# Mutating a nanobody against a HIT domain-containing protein

Target, a HIT domain-containing protein: MECVFCKIAAGEIPCHKVFEDDGFLAFLDITPRNPGHVLVIPKKHYRWVWDVPDIGAYFTAVGKIANALRRAMGTEWVVSAVFGEEVVHAHVWLVPRFSGDGHGGSLDPGNVKKISADEMKEIAEKIRERL

Starting nanobody, numbered sequentially along the chain: EVQLVESGGGLVQAGGSLRLFCAASGFTFSKYNMAWLRQAPGKRREWVALIAITDIALYADSVKDRFTISRDNAKNTVSLQMNSLKPEDTAIYFCARINKQLLDLWGQGTQVTVSS

In silico complex, binder last:
């Protein structure tokens, strides 16, 4: 099977990139649960987040991106989640939260927002500017 | 029966246009991201375009600004408008379903041949 996240990390499928270093890549989810929904992935294929050898470096990157999101999206509230059933490549969700965003007290993975292509580009630029 | 059926391929001169169609059946089409891939002779299969259930589209650099992917959830179709075609666009084009970021279904493909 072809892993889409491996292809994105290899530069074979384009993405709205917001962060990249030697080990990790972050980009906007194209089925966003709110504006600024970011996926943070290892560039190498690991099945689970907990398989990533340098887990400390991984979550240091996650933290940096989360704070860039807070500044870029104008909210202190960023939900993080580790799922694993939907995508077989390790990933961390970072989802900015807003009053009245329809997610309730937690996060509703089924609540997908319509965000235009131009807005997606603008959001990615704003996040990169606040890293 | 779960299937994807491509159509609209053919022979076209360089600079011309073609529109490919992909008809989906047997599953809830609106729940899946969809893609077009292509395979040229002697090359590995490559991603061309992707469209999310949100209609957000992403394109390979080689086709950006020339190709447009779109979806019609009412008709269960994905289409690929290909403009300003070049001989290097010659390939078999495949429609594919993305399930949990894995390619798990595709059709038989449709041939596009661009002559100089």
């Amino acid at each position: 099977m072809e892993c889409v996240f491996c292809k994105i990390a290899a530069g074979e499928i384009p993405c709205h990139k917001v962060f990249e270093d030697d080990g990790f890549l972050a980009f906007l989810d194209i089925t966003p649960r709110n504006p600024g929904h970011v996926l943070v992935i290892p560039k190498k294929h690991y099945r689970w987040v907990w398989d990533v050898p340098d887990i400390g470096a991984y979550f240091t990157a996650v933290g940096k991106i989360a704070n860039a999101l807070r500044r870029a999206m104008g909210t202190e509230w960023v939900v993080s989640a580790v799922f694993g059933e939907e995508v077989v490549h390790a990933h961390v969700w970072l989802v900015p939260r807003f009053s009245g965003d329809g997610h309730g007290g937690s996060l509703d993975p089924g609540n997908v927002k319509k965000i235009s292509a131009d807005e997606m580009k603008e959001i990615a630029e704003k996040i990169r500017e606040r890293l | 029966e779960v299937q994807l059926v491509e159509s609209g391929g053919g022979l076209v001169q360089a600079g011309g246009s073609l529109r490919l169609f992909c008809a989906a059946s047997g599953f809830t089409f609106s729940k899946y991201n969809m893609a077009w891939l292509r395979q040229a002779p002697g090359k590995r299969r490559e991603w061309v375009a992707l469209i999310a259930i949100t209609d957000i589209a992403l394109y390979a650099d080689s086709v950006k600004d020339r190709f447009t992917i779109s979806r019609d959830n009412a008709k269960n179709t994905v289409s690929l408008q290909m403009n300003s075609l070049k001989p290097e666009d010659t390939a078999i084009y495949f429609c594919a379903r993305i399930n949990k970021q894995l390619l798990d279904l595709w059709g038989q493909g449709t041939q596009v041949t661009v002559s100089s």

All structures and binding changes here are computed predictions, not measurements.

## Round 1: Y59R

Binder Tyr59, in CDR2, grazes target Pro14. The Y59R variant is predicted to keep about the same affinity and is not retained. Arginine also only brushes Pro14, suggesting that this position contributes little.

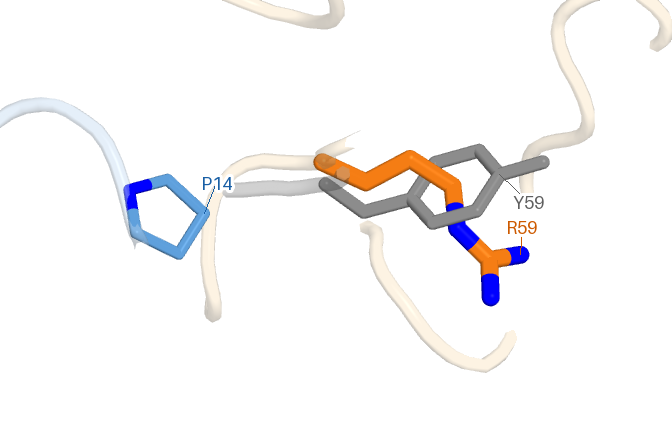
Y59R beside target Pro14, with the old side chain gray, the new one orange and target residues blue. Here and below, any dashes link polar atoms that lie close in one sampled model; a bond that most other predictions lack is treated as absent in the text.

## Round 2: Y32H

Binder Tyr32, in CDR1, has no consistent target contact. With Y32H, the binder is predicted to bind far more readily, and it becomes the parent sequence.

His32 makes no lasting contact either. In CDR3, however, Leu103 gains a backbone-to-backbone hydrogen bond with target Glu2, and Asp104 meets target Met1, while Gln101 loses its packing against target Val4. The effect is probably indirect, perhaps through the positioning of CDR3.

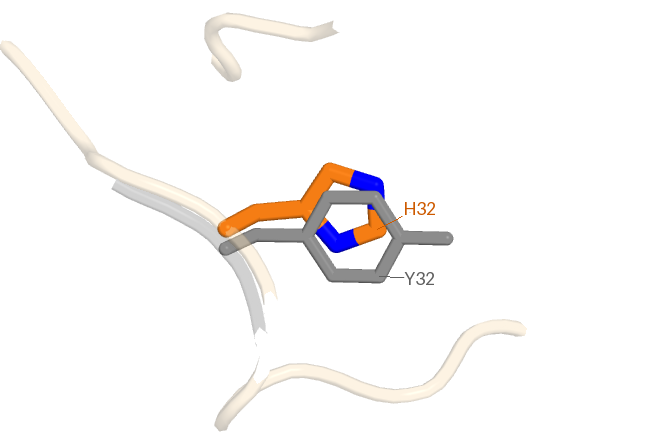
Y32H, with no target residue near enough to draw.

## Round 3: K100M

In CDR3, Lys100 lies against target Glu86. Placed in the parent sequence, K100M shifts predicted binding unfavorably and is dropped. Methionine still reaches Glu86, but binder Leu58 loses target His16. A positive charge likely suits the acidic neighbor better.

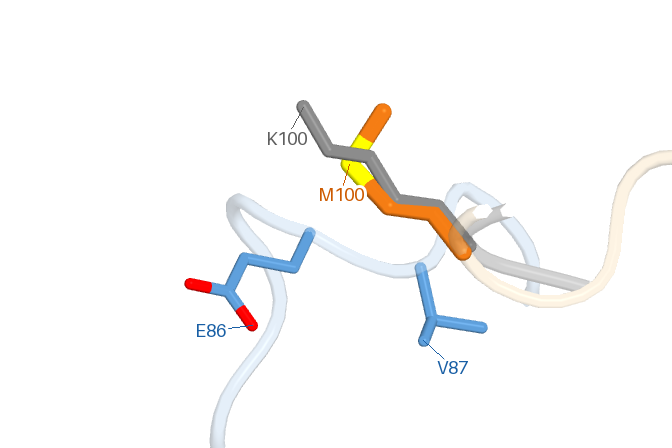
K100M with target Glu86 and Val87.

## Round 4: I56V + L103R

Ile56 in CDR2 contacts target Ile30 and Met120, while Leu103 in CDR3 rests against target Glu2 and bonds to its backbone. The substitutions greatly reduce predicted affinity and are discarded.

No reliable bound arrangement emerges. Valine may shorten a hydrophobic contact, or arginine may disturb CDR3, but their effects cannot be separated.

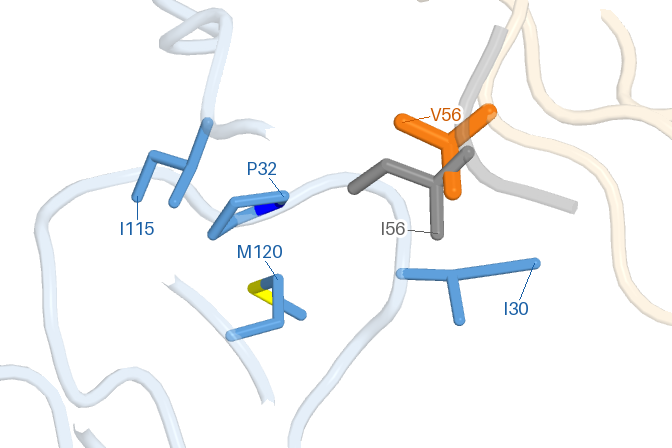
I56V with target Ile30, Pro32, Ile115 and Met120.

## Round 5: N33W + L50F

Asn33 in CDR1 skims target Ile30 and Thr31, and Leu50 in CDR2 skims target Ile13 and Ile30. The double variant suffers a large loss of predicted affinity and is rejected. Its placement on the target is uncertain, possibly because the added aromatic bulk crowds the area around Ile30.

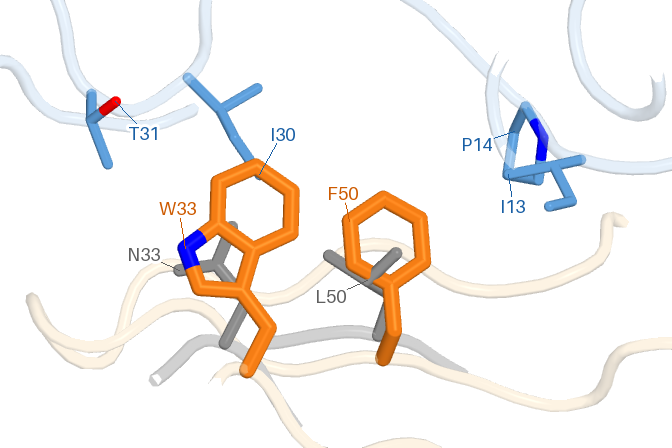
N33W + L50F with target Ile13, Pro14, Ile30 and Thr31.

## Round 6: D104E

Asp104 in CDR3 touches target Met1. Carrying D104E, the binder is expected to bind less readily, so aspartate stays. Glutamate preserves the charge and the Met1 contact, and binder Leu103 now reaches target Lys7. These contacts do not explain the loss.

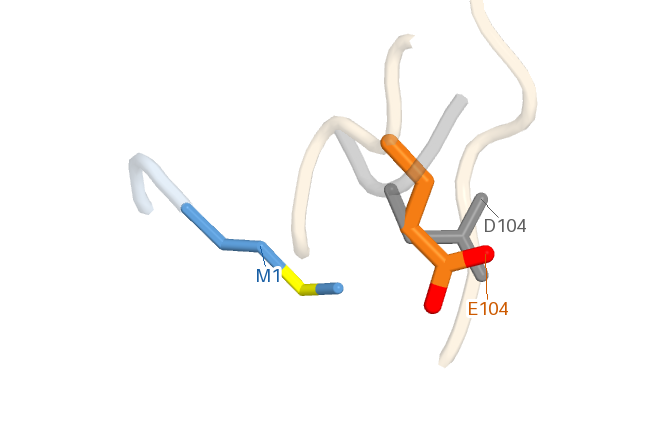
D104E with target Met1.

## Round 7: L58S

Leu58 in CDR2 sits against target Pro14 and His16. In the parent sequence, L58S shifts predicted binding sharply downward and is not kept. The complex cannot be modelled reliably. Small, polar serine probably leaves uncovered the ring surfaces that leucine shields from water.

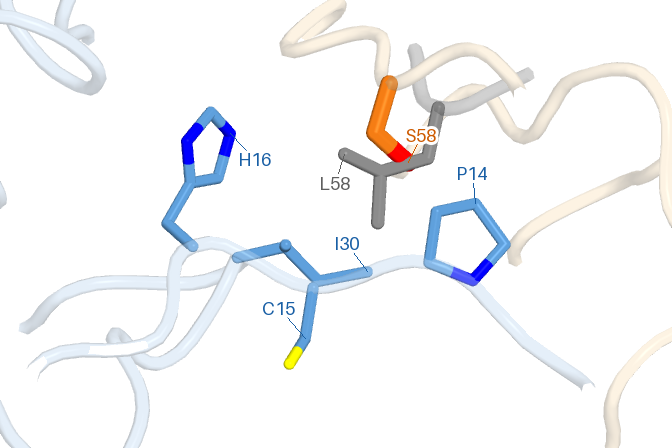
L58S with target Pro14, Cys15, His16 and Ile30.

## Round 8: I56F

Binder Ile56 occupies a hydrophobic patch formed by target Ile30 and Met120. The I56F substitution reduces predicted affinity and is set aside.

Phenylalanine adds target Ala117, and CDR3 gains contacts, including a salt bridge from Lys100 to target Glu85. However, binder Thr54 loses its hydrogen bond to the backbone of target Ile30, and binder Leu58 leaves target Pro14 and His16. The ring may fit only by displacing its CDR2 neighbors.

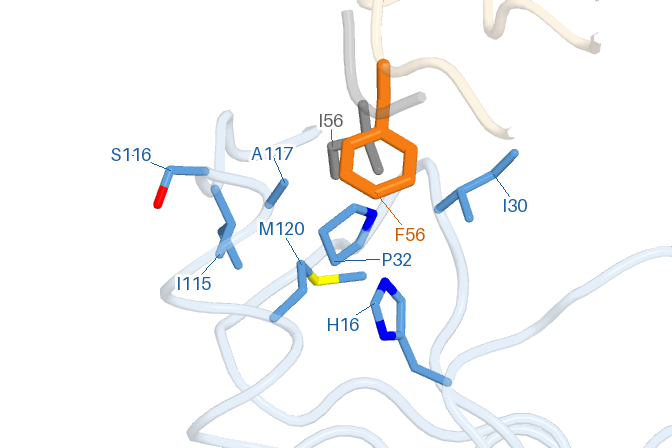
I56F with nearby target residues, including Ile30, Ala117 and Met120.

## Round 9: I56L + L102M

Binder Ile56 touches target Ile30 and Met120, and Leu102 in CDR3 touches target Met1, Cys3 and Val88. The double variant gains predicted affinity and becomes the parent sequence.

Leu56 keeps its partners and adds target Ala117. Met102 trades target Val88 for Glu2, while binder Leu58 loses target His16. Leucine may fill the patch without a ring's bulk, and flexible methionine may follow the target's N-terminus, but neither can be credited alone.

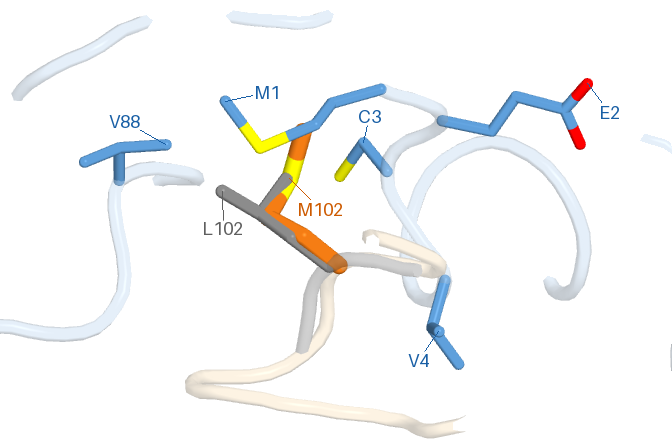
L102M with target Met1, Glu2, Cys3, Val4 and Val88.

## Round 10: L58I

Binder Leu58 now lies only loosely against target Pro14, His16 and Ile30. With L58I, the binder is predicted to bind much as before, and leucine stays. Isoleucine settles against Pro14 and Ile30, suggesting that a similarly sized hydrophobic side chain serves equally well.

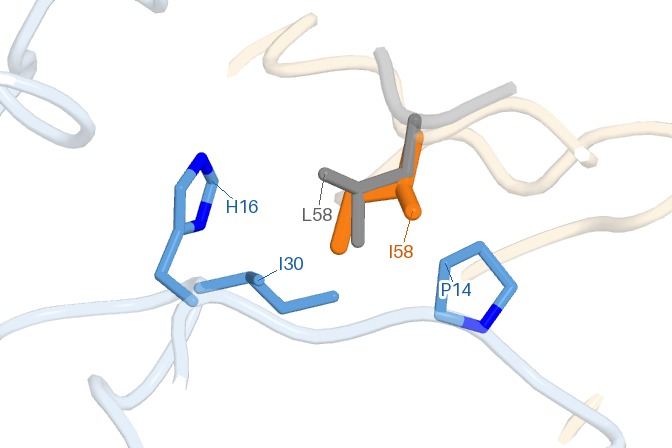
L58I with target Pro14, His16 and Ile30.

## Round 11: L50Y

Binder Leu50 makes glancing contact with target Ile30. Introduced into the parent sequence, L50Y leaves predicted binding about where it was and is not adopted.

Tyrosine meets Ile30 more fully, and binder Leu58 regains target His16. Since a ring fits here, Trp33 is the likelier problem in round 5, although the parent sequence differs.

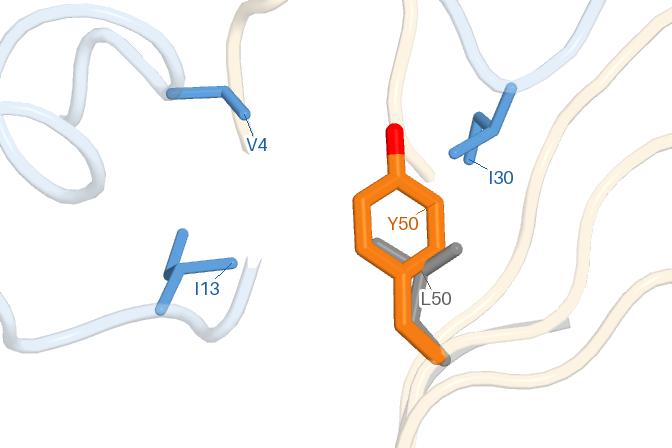
L50Y with target Val4, Ile13 and Ile30.

## Round 12: I98R

Ile98 in CDR3 rests against target Val4. The I98R substitution greatly reduces predicted affinity and is discarded. No dependable binding geometry results, plausibly because a long, charged side chain is costly to bury against valine.

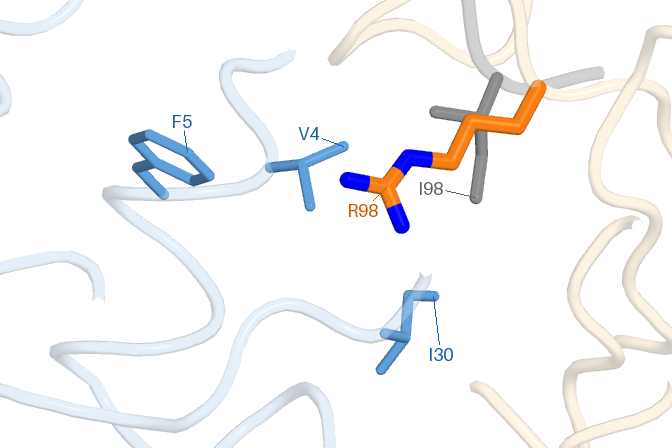
I98R with target Val4, Phe5 and Ile30.

## Round 13: T54Q + L103R

Thr54 in CDR2 contacts target Lys114, while binder Leu103 lies along target Glu2, their backbones hydrogen-bonded. This variant loses much of its predicted affinity and is rejected.

Gln54 keeps Lys114 and adds target Val112, but Arg103 has no stable contact. Binder Gln101 also loses its backbone bond to target Val4 and its packing with target Phe5 and Val87. This loosening of CDR3, together with round 4, casts suspicion on L103R, though it is not tested alone.

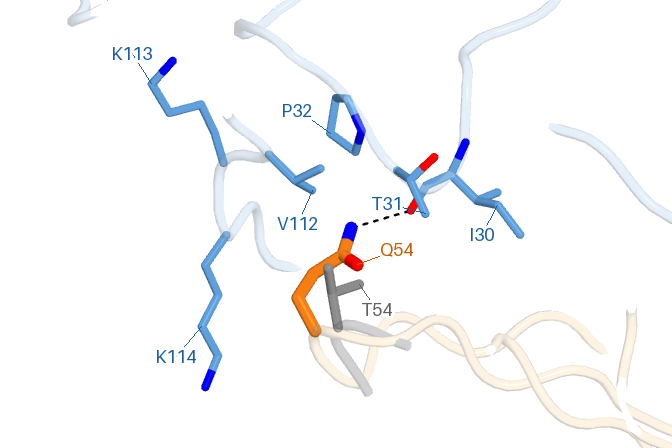
T54Q with nearby target residues, including Ile30, Val112 and Lys114.

## Round 14: N33T

Binder Asn33 only just reaches target Ile30 and Thr31. With N33T, the binder is predicted to bind more readily, making this the parent sequence.

Thr33 merely brushes Ile30, while binder Leu58 recovers target His16. Direct contact explains little, but compact, branched threonine may help position the neighboring loops.

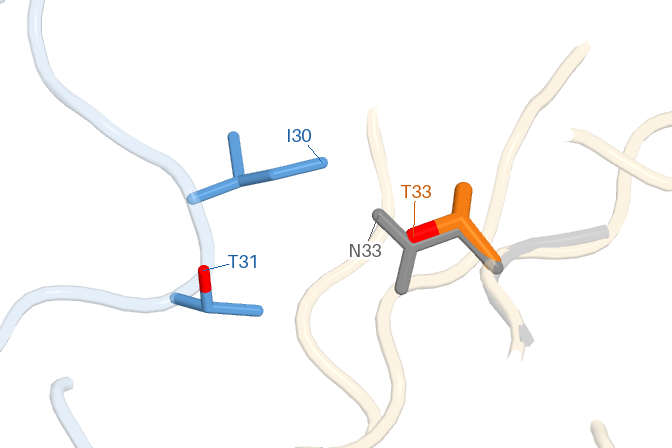
N33T with target Ile30 and Thr31.

## Round 15: L58R + Y59F

Binder Leu58 contacts target Pro14 and His16, and binder Tyr59 grazes that same proline. Placed in the parent sequence, the pair shifts predicted binding very unfavorably and is dropped.

Arg58 hydrogen-bonds to the Pro14 backbone and lies against target Cys15 and His16, while Phe59 remains peripheral. Binder Leu103 gains packing with target Glu2. Because position 59 tolerates change in round 1, the new charge at 58 is the likelier cause.

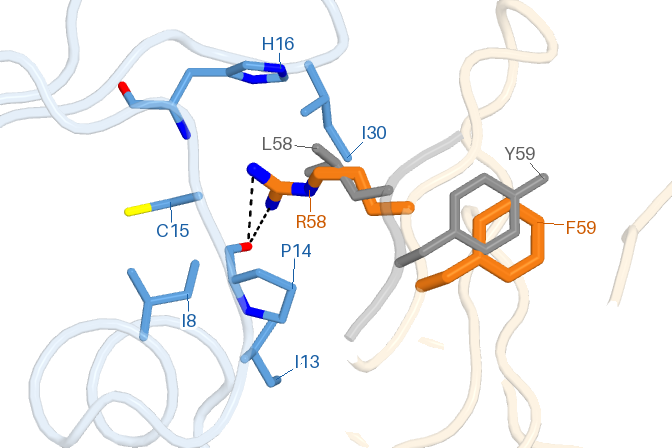
L58R + Y59F with nearby target residues, including Pro14, Cys15 and His16.

## Round 16: Y59V + K100G

Binder Tyr59 skirts target Pro14, and binder Lys100 leans on target Glu86. The substitutions reduce predicted affinity and are not kept.

Val59 stays peripheral, and Gly100 scarcely reaches target Glu86, Val87 and Val88. Despite new contacts elsewhere, binder Leu58 and Asp104 lose target His16 and Met1, respectively. Removing lysine may be responsible, as in round 3, though valine could contribute.

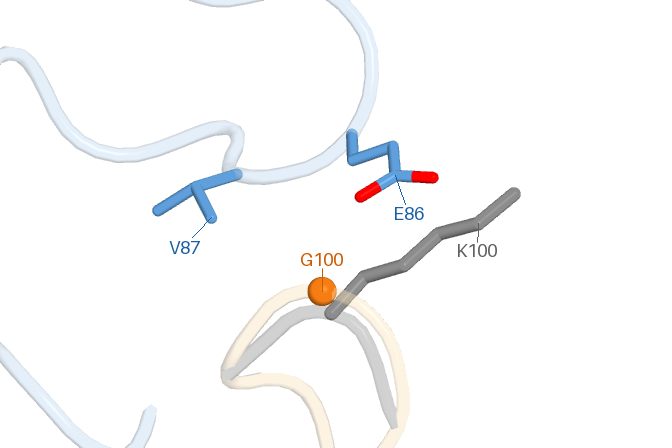
K100G with target Glu86 and Val87.

## The final design

The best design carries Y32H + N33T + I56L + L102M. Its interface is confidently modelled, and it is predicted to bind far better than the starting nanobody.

Final sequence: EVQLVESGGGLVQAGGSLRLFCAASGFTFSKHTMAWLRQAPGKRREWVALIAITDLALYADSVKDRFTISRDNAKNTVSLQMNSLKPEDTAIYFCARINKQMLDLWGQGTQVTVSS

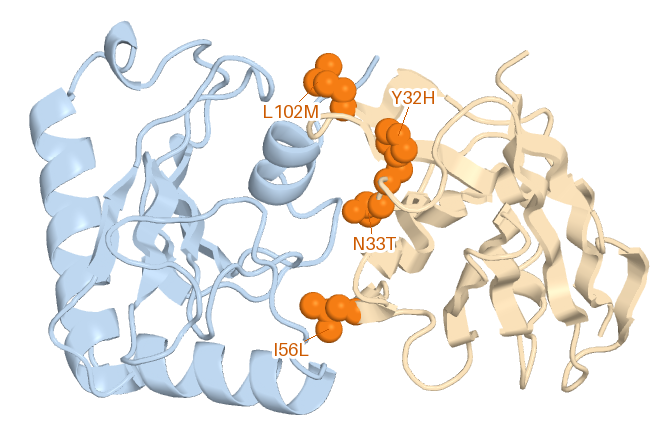
The final complex, with the target pale blue, the binder pale orange and the mutated side chains as orange spheres.

## What this target wants from a binder

The predictions favor a CDR3 that follows the target's N-terminus, with backbone hydrogen bonds from binder Gln101 and Leu103 to target Val4 and Glu2. Around these, they favor hydrophobic residues at binder positions 98 and 102, lysine at 100 beside target Glu86, and aspartate over glutamate at 104.

In CDR2, they favor medium-sized aliphatic side chains: Leu56 against target Ile30, Ala117 and Met120, and leucine or isoleucine at 58 against target Pro14. Binder Trp47, Ala52 and Ile53 extend this surface over target Ile13, Ile30 and Thr31, and framework Arg45 forms a salt bridge with target Glu2, though these positions are untested. In CDR1, His32 and Thr33 are favored despite little or no direct contact.

The predictions disfavor arginine at binder position 98, serine at 58 and phenylalanine at 56. Paired mutations also argue, less firmly, against arginine at 58 or 103 and tryptophan at 33. New contacts alone do not ensure better predicted binding, particularly when they cost hydrophobic packing or backbone hydrogen bonds.